Target: the nickel responsive regulator from Pyrodictiaceae.

Target sequence: MVVKTGVSLPDELYEKLVSLAQRAGYPSISKAIRDAVELFIAFNTWWSSQGPVTGVLHLLAEAKHGSEIQEALQDAEEVVEAVLYRRLGASYIAVIVVVEGEPGRIKDLYKKLTRLRGVLAVQPALLPAPAAATRGVQG

Starting minibinder: SSLDDVYRLREDDLLAFLADYLSSSTEDSERRRFILFLLRTSIANVDYIAKNYGGDDDGDFTVRLRRRR

Here is the predicted structure of the unmutated complex.
């Protein structure tokens, strides 16, 4: 069953969507919109996930508080796969955290990061990860 | 800490580097594709913000990776 509907987007938002879709290699804007909607749904349902979660936490923070961010990431190292840091001028830093693991652990990390002094925003982009082999016990 | 591997990379080199890292660290191609999609969009967003706020941004990222087995 397919529902067909239209949407109206502000020019600036549409321009950003087109630019990002082209960089990501999308064949059409419709496909990019579908993936964006799937991400929105996944973002709002992963808190209830029973199995592993994978994805990215995107942070904006004051650069002078970088050590607190590093400490929080070290405390959660079991779910942290990679961390990318980028200075944004003199005062700010962007941090991109690749995570995979138990949703409870990732929720704890997310909450800790949002509460740190100097962390201005944390945006998760997370989906349920495939579980290990579906049925290894009794075939 | 398992995040001991540290690199400094220009934005242009970053996605190719991460793609190589993820292909050696995960055998699940769907998970790898999803993460690379997220990284591409996140890096593009950071670059946009940097151009509007930083002015002296040369595109370098500091990357810390989980140590490979």
């Amino acid at each position: 069953m397919v529902v067909k509907t239209g949407v109206s987007l502000p020019d600036e938002l549409y321009e950003k969507l087109v630019s990002l879709a082209q960089r990501a290699g999308y064949p059409s804007i419709s496909k990019a919109i579908r993936d964006a909607v799937e991400l929105f749904i996944a973002f709002n349902t992963w808190w209830s996930s029973q199995g592993p979660v994978t994805g990215v936490l995107h942070l904006l923070a004051e650069a002078k508080h970088g050590s607190e961010i590093q400490e929080a990431l070290q405390d959660a190292e079991e779910v942290v796969e990679a961390v990318l840091y980028r200075r944004l001028g003199a005062s700010y830093i962007a941090v991109i955290v690749v995570v995979e693991g138990e949703p409870g652990r990732i929720k704890d990390l997310y909450k800790k990061l949002t509460r740190l002094r100097g962390v201005l925003a944390v945006q998760p982009a997370l989906l349920p990860a495939p579980a290990a082999a579906t049925r290894g016990v009794q075939g | 800490s398992s995040l001991d591997d540290v690199y400094r990379l220009r934005e242009d080199d970053l996605l190719a580097f991460l793609a190589d890292y993820l292909s050696s660290s995960t055998e699940d191609s769907e998970r790898r594709r999803f993460i690379l999609f997220l990284l591409r969009t996140s890096i593009a967003n950071v670059d946009y913000i940097a151009k509007n706020y930083g002015g002296d941004d040369d595109g370098d990222f500091t990357v810390r990776l989980r140590r490979r087995r």

All structures and binding effects here were model predictions, and experiments might show something different.

## Variant 1: Y21L

Scored the Y21L variant against the starting design; predicted verdict: detrimental. Tyr21, in the binder's first helix, had hydrogen bonded to both the backbone and side chain of target Glu81. Leucine made neither bond and only grazed target Ala82. Elsewhere, binder Leu3 and Arg66 lost contact with target Val80, while binder Leu39 gained target Val56. The shorter side chain probably reached too little of this patch. The starting design remained the current lead.

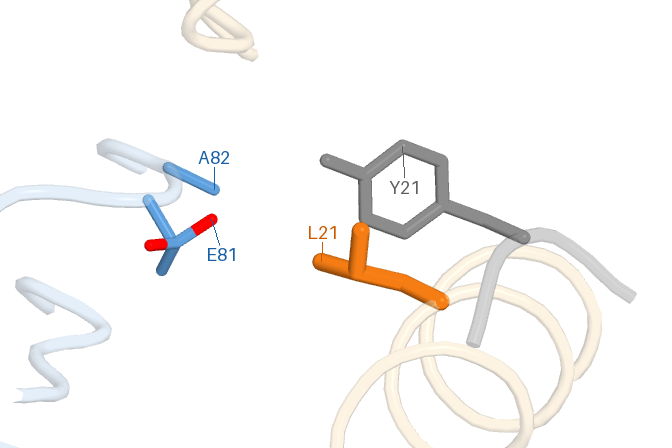
Y21L beside target Glu81 and Ala82, with the old side chain in gray, the new one in orange and target residues in blue. Dashes in these pictures mark polar contacts in a single prediction; a bond that most other predictions lack is treated as absent in the text.

## Variant 2: R31K

The R31K variant showed essentially unchanged binding in the prediction. Arg31, in the binder's second helix, had rested against target Thr54 and formed a salt bridge with target Glu100. Lysine kept the packing and the positive charge but lost the bridge, which suggested that this particular ion pair was dispensable. The current lead kept arginine.

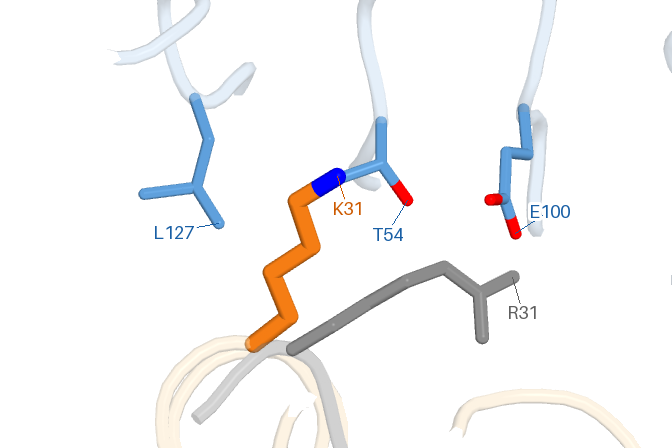
R31K with target Thr54, Glu100 and Leu127.

## Variant 3: D57P

For predicted binding to the target, D57P was detrimental. Asp57, in a binder loop, had formed a salt bridge with target Arg86, whereas proline found no lasting partner. Binder Leu39 picked up target Val56. The missing charge pair was a plausible cause of the decline, though proline could also have restricted the loop's backbone. Asp57 was retained.

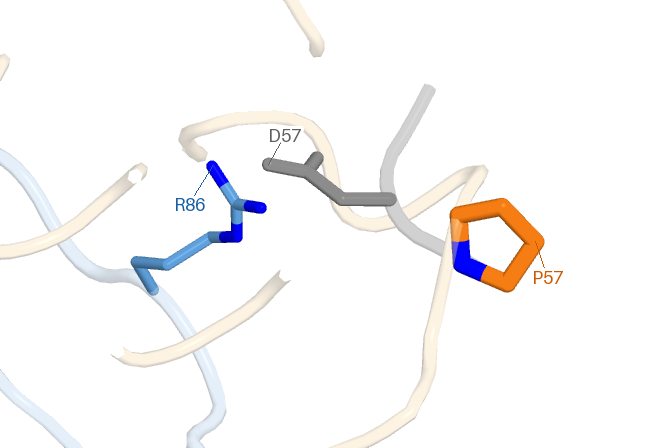
D57P alongside target Arg86.

## Variant 4: I35W

The computed verdict on I35W was unfavorable. Ile35, in the binder's second helix, had only brushed target Thr54 and Val98. Tryptophan packed against both and against target Gly55, so the contacts alone did not explain the result. The bulky ring may have been awkward to accommodate here. The substitution was dropped.

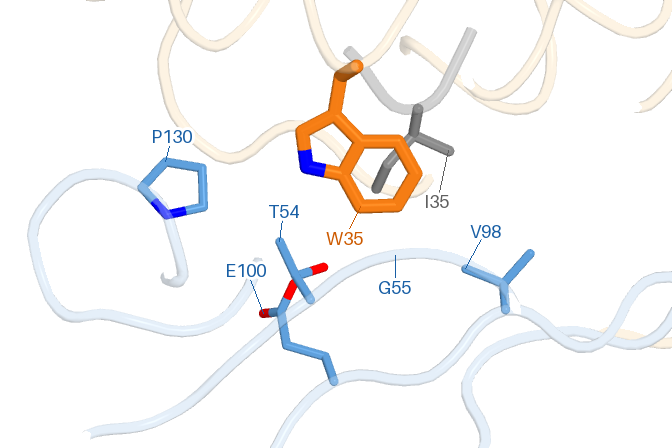
I35W among target Thr54, Gly55, Val98, Glu100 and Pro130.

## Variant 5: L14M

The L14M variant showed poorer modelled binding. At this site in the binder's first helix, leucine and methionine both lay against target Leu84, and the variant added a contact between binder Leu39 and target Val56. No lost contact accounted for the decline. One possibility was that flexible methionine cost more to hold in place than branched leucine. The current lead kept Leu14.

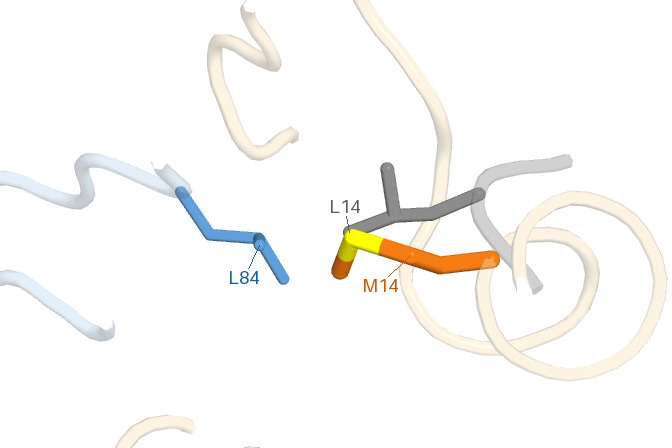
L14M next to target Leu84.

## Variant 6: F61H

For binding to the target, F61H was predicted to be strongly detrimental. Phe61, on the binder's second strand, had packed against target Arg86. With histidine, the binder could not be placed reliably on the target, leaving no new contacts to interpret. A smaller, more polar ring presumably gave too little nonpolar surface to anchor this strand. The variant was set aside.

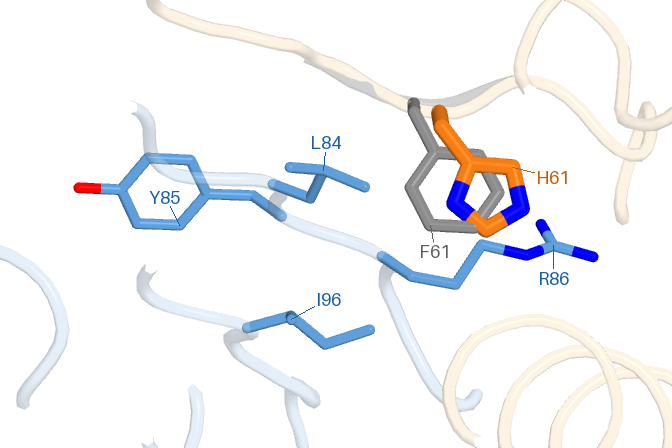
F61H with target Leu84, Tyr85, Arg86 and Ile96.

## Variant 7: L39E

Scored the L39E variant; predicted verdict: detrimental. Leu39, in the binder's second helix, had sat against target Val98. Glutamate instead formed a salt bridge with target Arg23, and the binder shifted. Binder Leu14 moved from target Leu84 to Ile96, binder Phe17 took up target Leu84, and binder Glu11 paired with target Arg86. Binder Tyr21 lost its side-chain hydrogen bond with target Glu81, and binder Leu38 left target Val56.

A charge probably suited this hydrophobic surface poorly, since burying it would strip away its water, and the new ion pairs apparently did not compensate. Leu39 stayed.

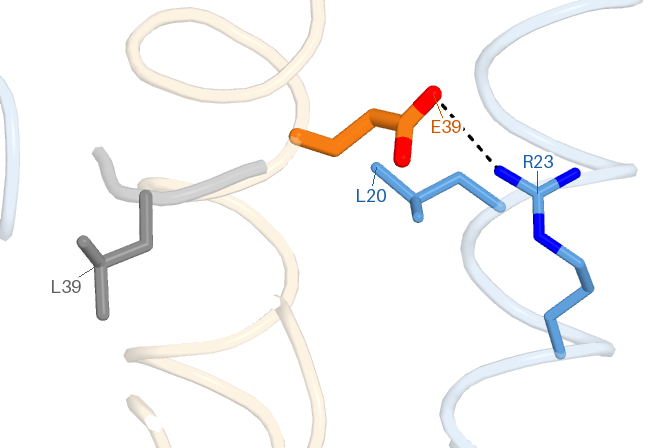
L39E near target Leu20 and Arg23, with the old binder superimposed on the new pose.

## Variant 8: I49L

The I49L variant showed about the same predicted binding as the current lead. Both side chains reached from the binder's second helix to target Leu88. That contact seemed to accept either branching pattern in a nonpolar residue of this size. The substitution was not carried forward.

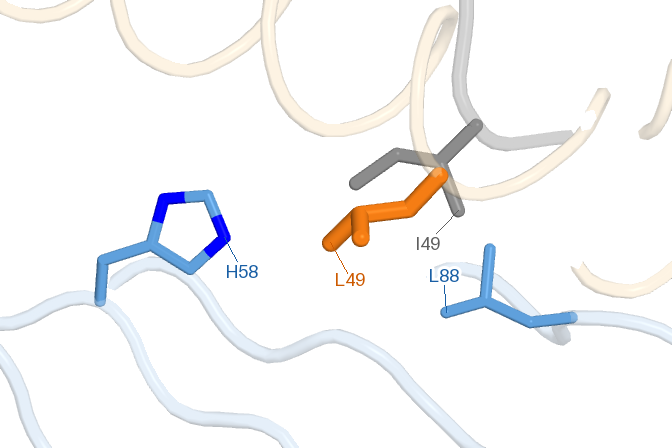
I49L beside target His58 and Leu88.

## Variant 9: Y48S

For modelled binding, Y48S was neutral. Neither tyrosine nor serine at this position in the binder's second helix engaged the target consistently, which probably explained why the ring could be spared. Elsewhere, binder Glu30 gained a salt bridge with target Arg34 but approached the like-charged target Glu38, and binder Arg33 came near target Arg34. These attractions and repulsions may have offset each other. Tyr48 was kept.

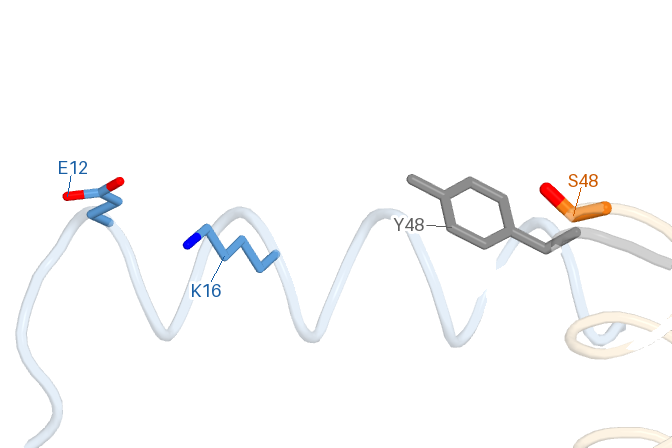
Y48S with target Glu12 and Lys16.

## Variant 10: S1N

The computed verdict on S1N was that it mattered little. Ser1, at the binder's amino terminus, had only skimmed target Gln74 and Glu77, and asparagine held no persistent contact. Binder Tyr21 also lost its hydrogen bond to the side chain of target Glu81, suggesting that neither this bond nor the terminal residue contributed much. The current lead stood.

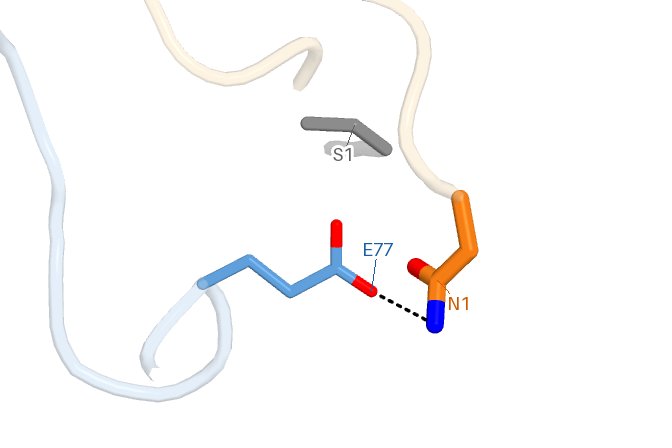
S1N near target Glu77, with the old binder overlaid on the new pose.

## Variant 11: L3Q

The L3Q variant showed no clear change in predicted binding. Leu3, in the binder's opening loop, had leaned on target Val80, while the polar glutamine settled on no target residue. The side-chain hydrogen bond between binder Tyr21 and target Glu81 disappeared again. The Leu3 contact appeared to be peripheral, and the substitution was not adopted.

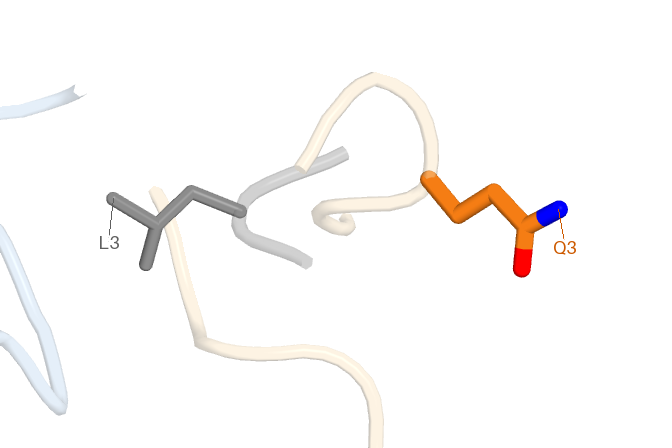
L3Q with the old binder overlaid on the new pose and no target residue near enough to draw.

## Variant 12: L38F

For binding to the target, L38F was computed to be neutral. Leu38, in the binder's second helix, had packed against target Val56 and Ala125. Phenylalanine kept both and added target Leu39, while the binder's own Leu39 gained target Val56. The site seemed to have room for a larger hydrophobic group without rewarding it. The current lead kept Leu38.

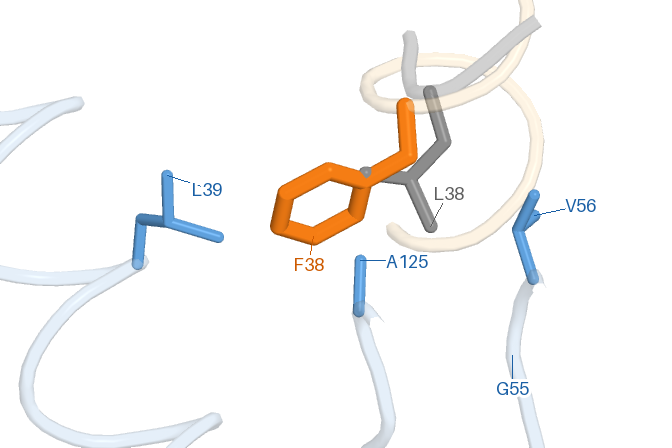
L38F among target Leu39, Gly55, Val56 and Ala125.

## Variant 13: R64D

Scored the R64D variant; predicted verdict: inconsequential. Arg64, on the binder's second strand, had made a backbone hydrogen bond with target Val83 and laid its side chain against target Tyr85. Aspartate kept only the backbone bond. Binder Leu3 also left target Val80, and binder Arg66 lost hydrogen bonds to the backbone of target Glu77 and Val80. Tolerance of a charge reversal suggested that position 64 contributed mainly through strand pairing. Arg64 was retained.

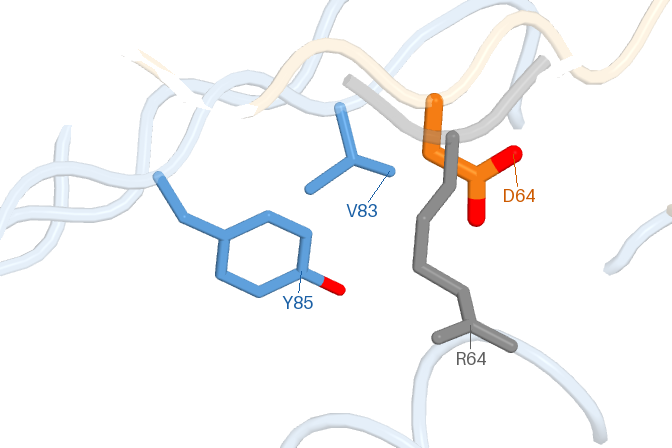
R64D alongside target Val83 and Tyr85.

## Variant 14: F61W

The F61W variant showed better predicted binding. On the binder's second strand, phenylalanine had packed only against target Arg86, whereas tryptophan spread across target Leu84, Tyr85, Arg86 and Ile96. The gain came despite lost hydrogen bonds from binder Tyr21 to the target's Glu81 side chain and from binder Arg66 to the target's Val80 backbone.

The broad indole probably covered more nonpolar surface on the target's strands, a reading consistent with the steep decline for the smaller, more polar histidine. This variant became the current lead.

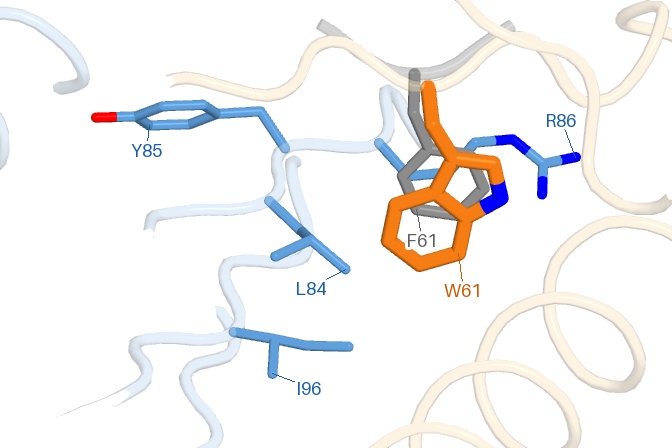
F61W with target Leu84, Tyr85, Arg86 and Ile96.

## Variant 15: L39I

For predicted binding, adding L39I to the current lead was neutral. Isoleucine preserved leucine's contact from the binder's second helix to target Val98. Nearby, binder Arg31, Ile35 and Ile43 lost packing against target Glu100, Gly55 and Leu84, respectively. Taken with L39E, the result suggested that hydrophobic character mattered more here than exact shape. The current lead kept Leu39.

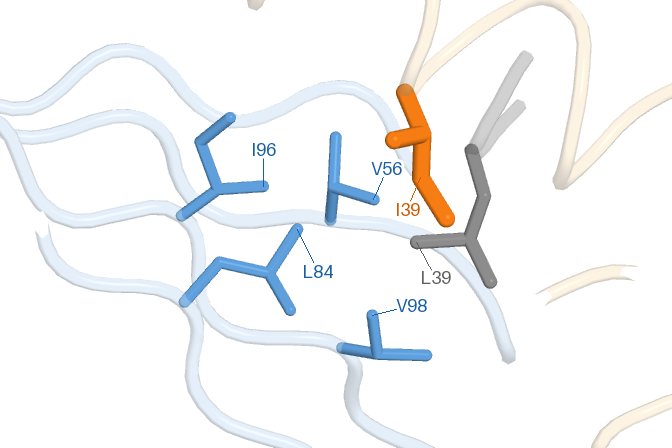
L39I among target Val56, Leu84, Ile96 and Val98.

## Variant 16: Y21W

Scored Y21W on top of F61W; predicted verdict: beneficial. In the current lead, Tyr21 of the binder's first helix had rested on target Glu81 and hydrogen bonded to its backbone. Tryptophan gave up that bond but packed against target Glu81, Ala82 and Val98. Since leucine had fared worse here, the reach and area of a large aromatic ring seemed more important than tyrosine's hydroxyl. The substitution was carried forward.

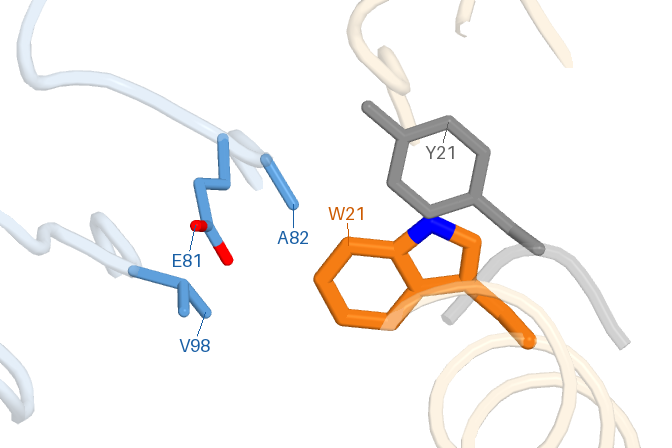
Y21W beside target Glu81, Ala82 and Val98.

## Final design and target preferences

The best design combined Y21W and F61W. Its predicted binding was far better than that of the starting design, and its interface was modelled with confidence.

Final sequence: SSLDDVYRLREDDLLAFLADWLSSSTEDSERRRFILFLLRTSIANVDYIAKNYGGDDDGDWTVRLRRRR

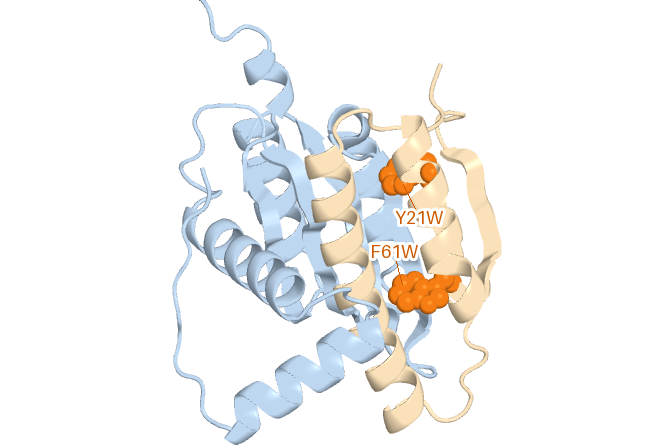
The whole final complex, with the target in pale blue, the binder in pale orange and the side chains changed by Y21W and F61W as orange spheres.

The predictions favored large aromatic side chains at binder positions 21 and 61, with Trp21 on target Glu81, Ala82 and Val98, and Trp61 across target Leu84, Tyr85, Arg86 and Ile96. Hydrophobic residues of the binder's second helix supplied much of the remaining interface: Phe34 on target Leu127, Leu38 on target Val56 and Ala125, Leu39 on target Val98, Ile43 on target Leu84 and Ile49 on target Leu88. Conservative nonpolar substitutions were tolerated at positions 38, 39 and 49, while position 14 preferred leucine to methionine.

The favored design also paired its backbone at Thr62 and Arg64 with target Tyr85 and Val83. It offered acidic Asp47 and Asp57 to target Arg86, and basic Arg31 and Arg68 to target Glu81. The substitutions tried at binder positions 1, 3, 31, 48 and 64 made little predicted difference.

Among binder changes to avoid, the predictions pointed most strongly to histidine at 61, and also to leucine at 21, a negative charge at 39 and proline in place of Asp57. Added bulk was favored only at particular sites, since tryptophan improved predicted binding at 21 and 61 but reduced it at 35 despite touching more of the target.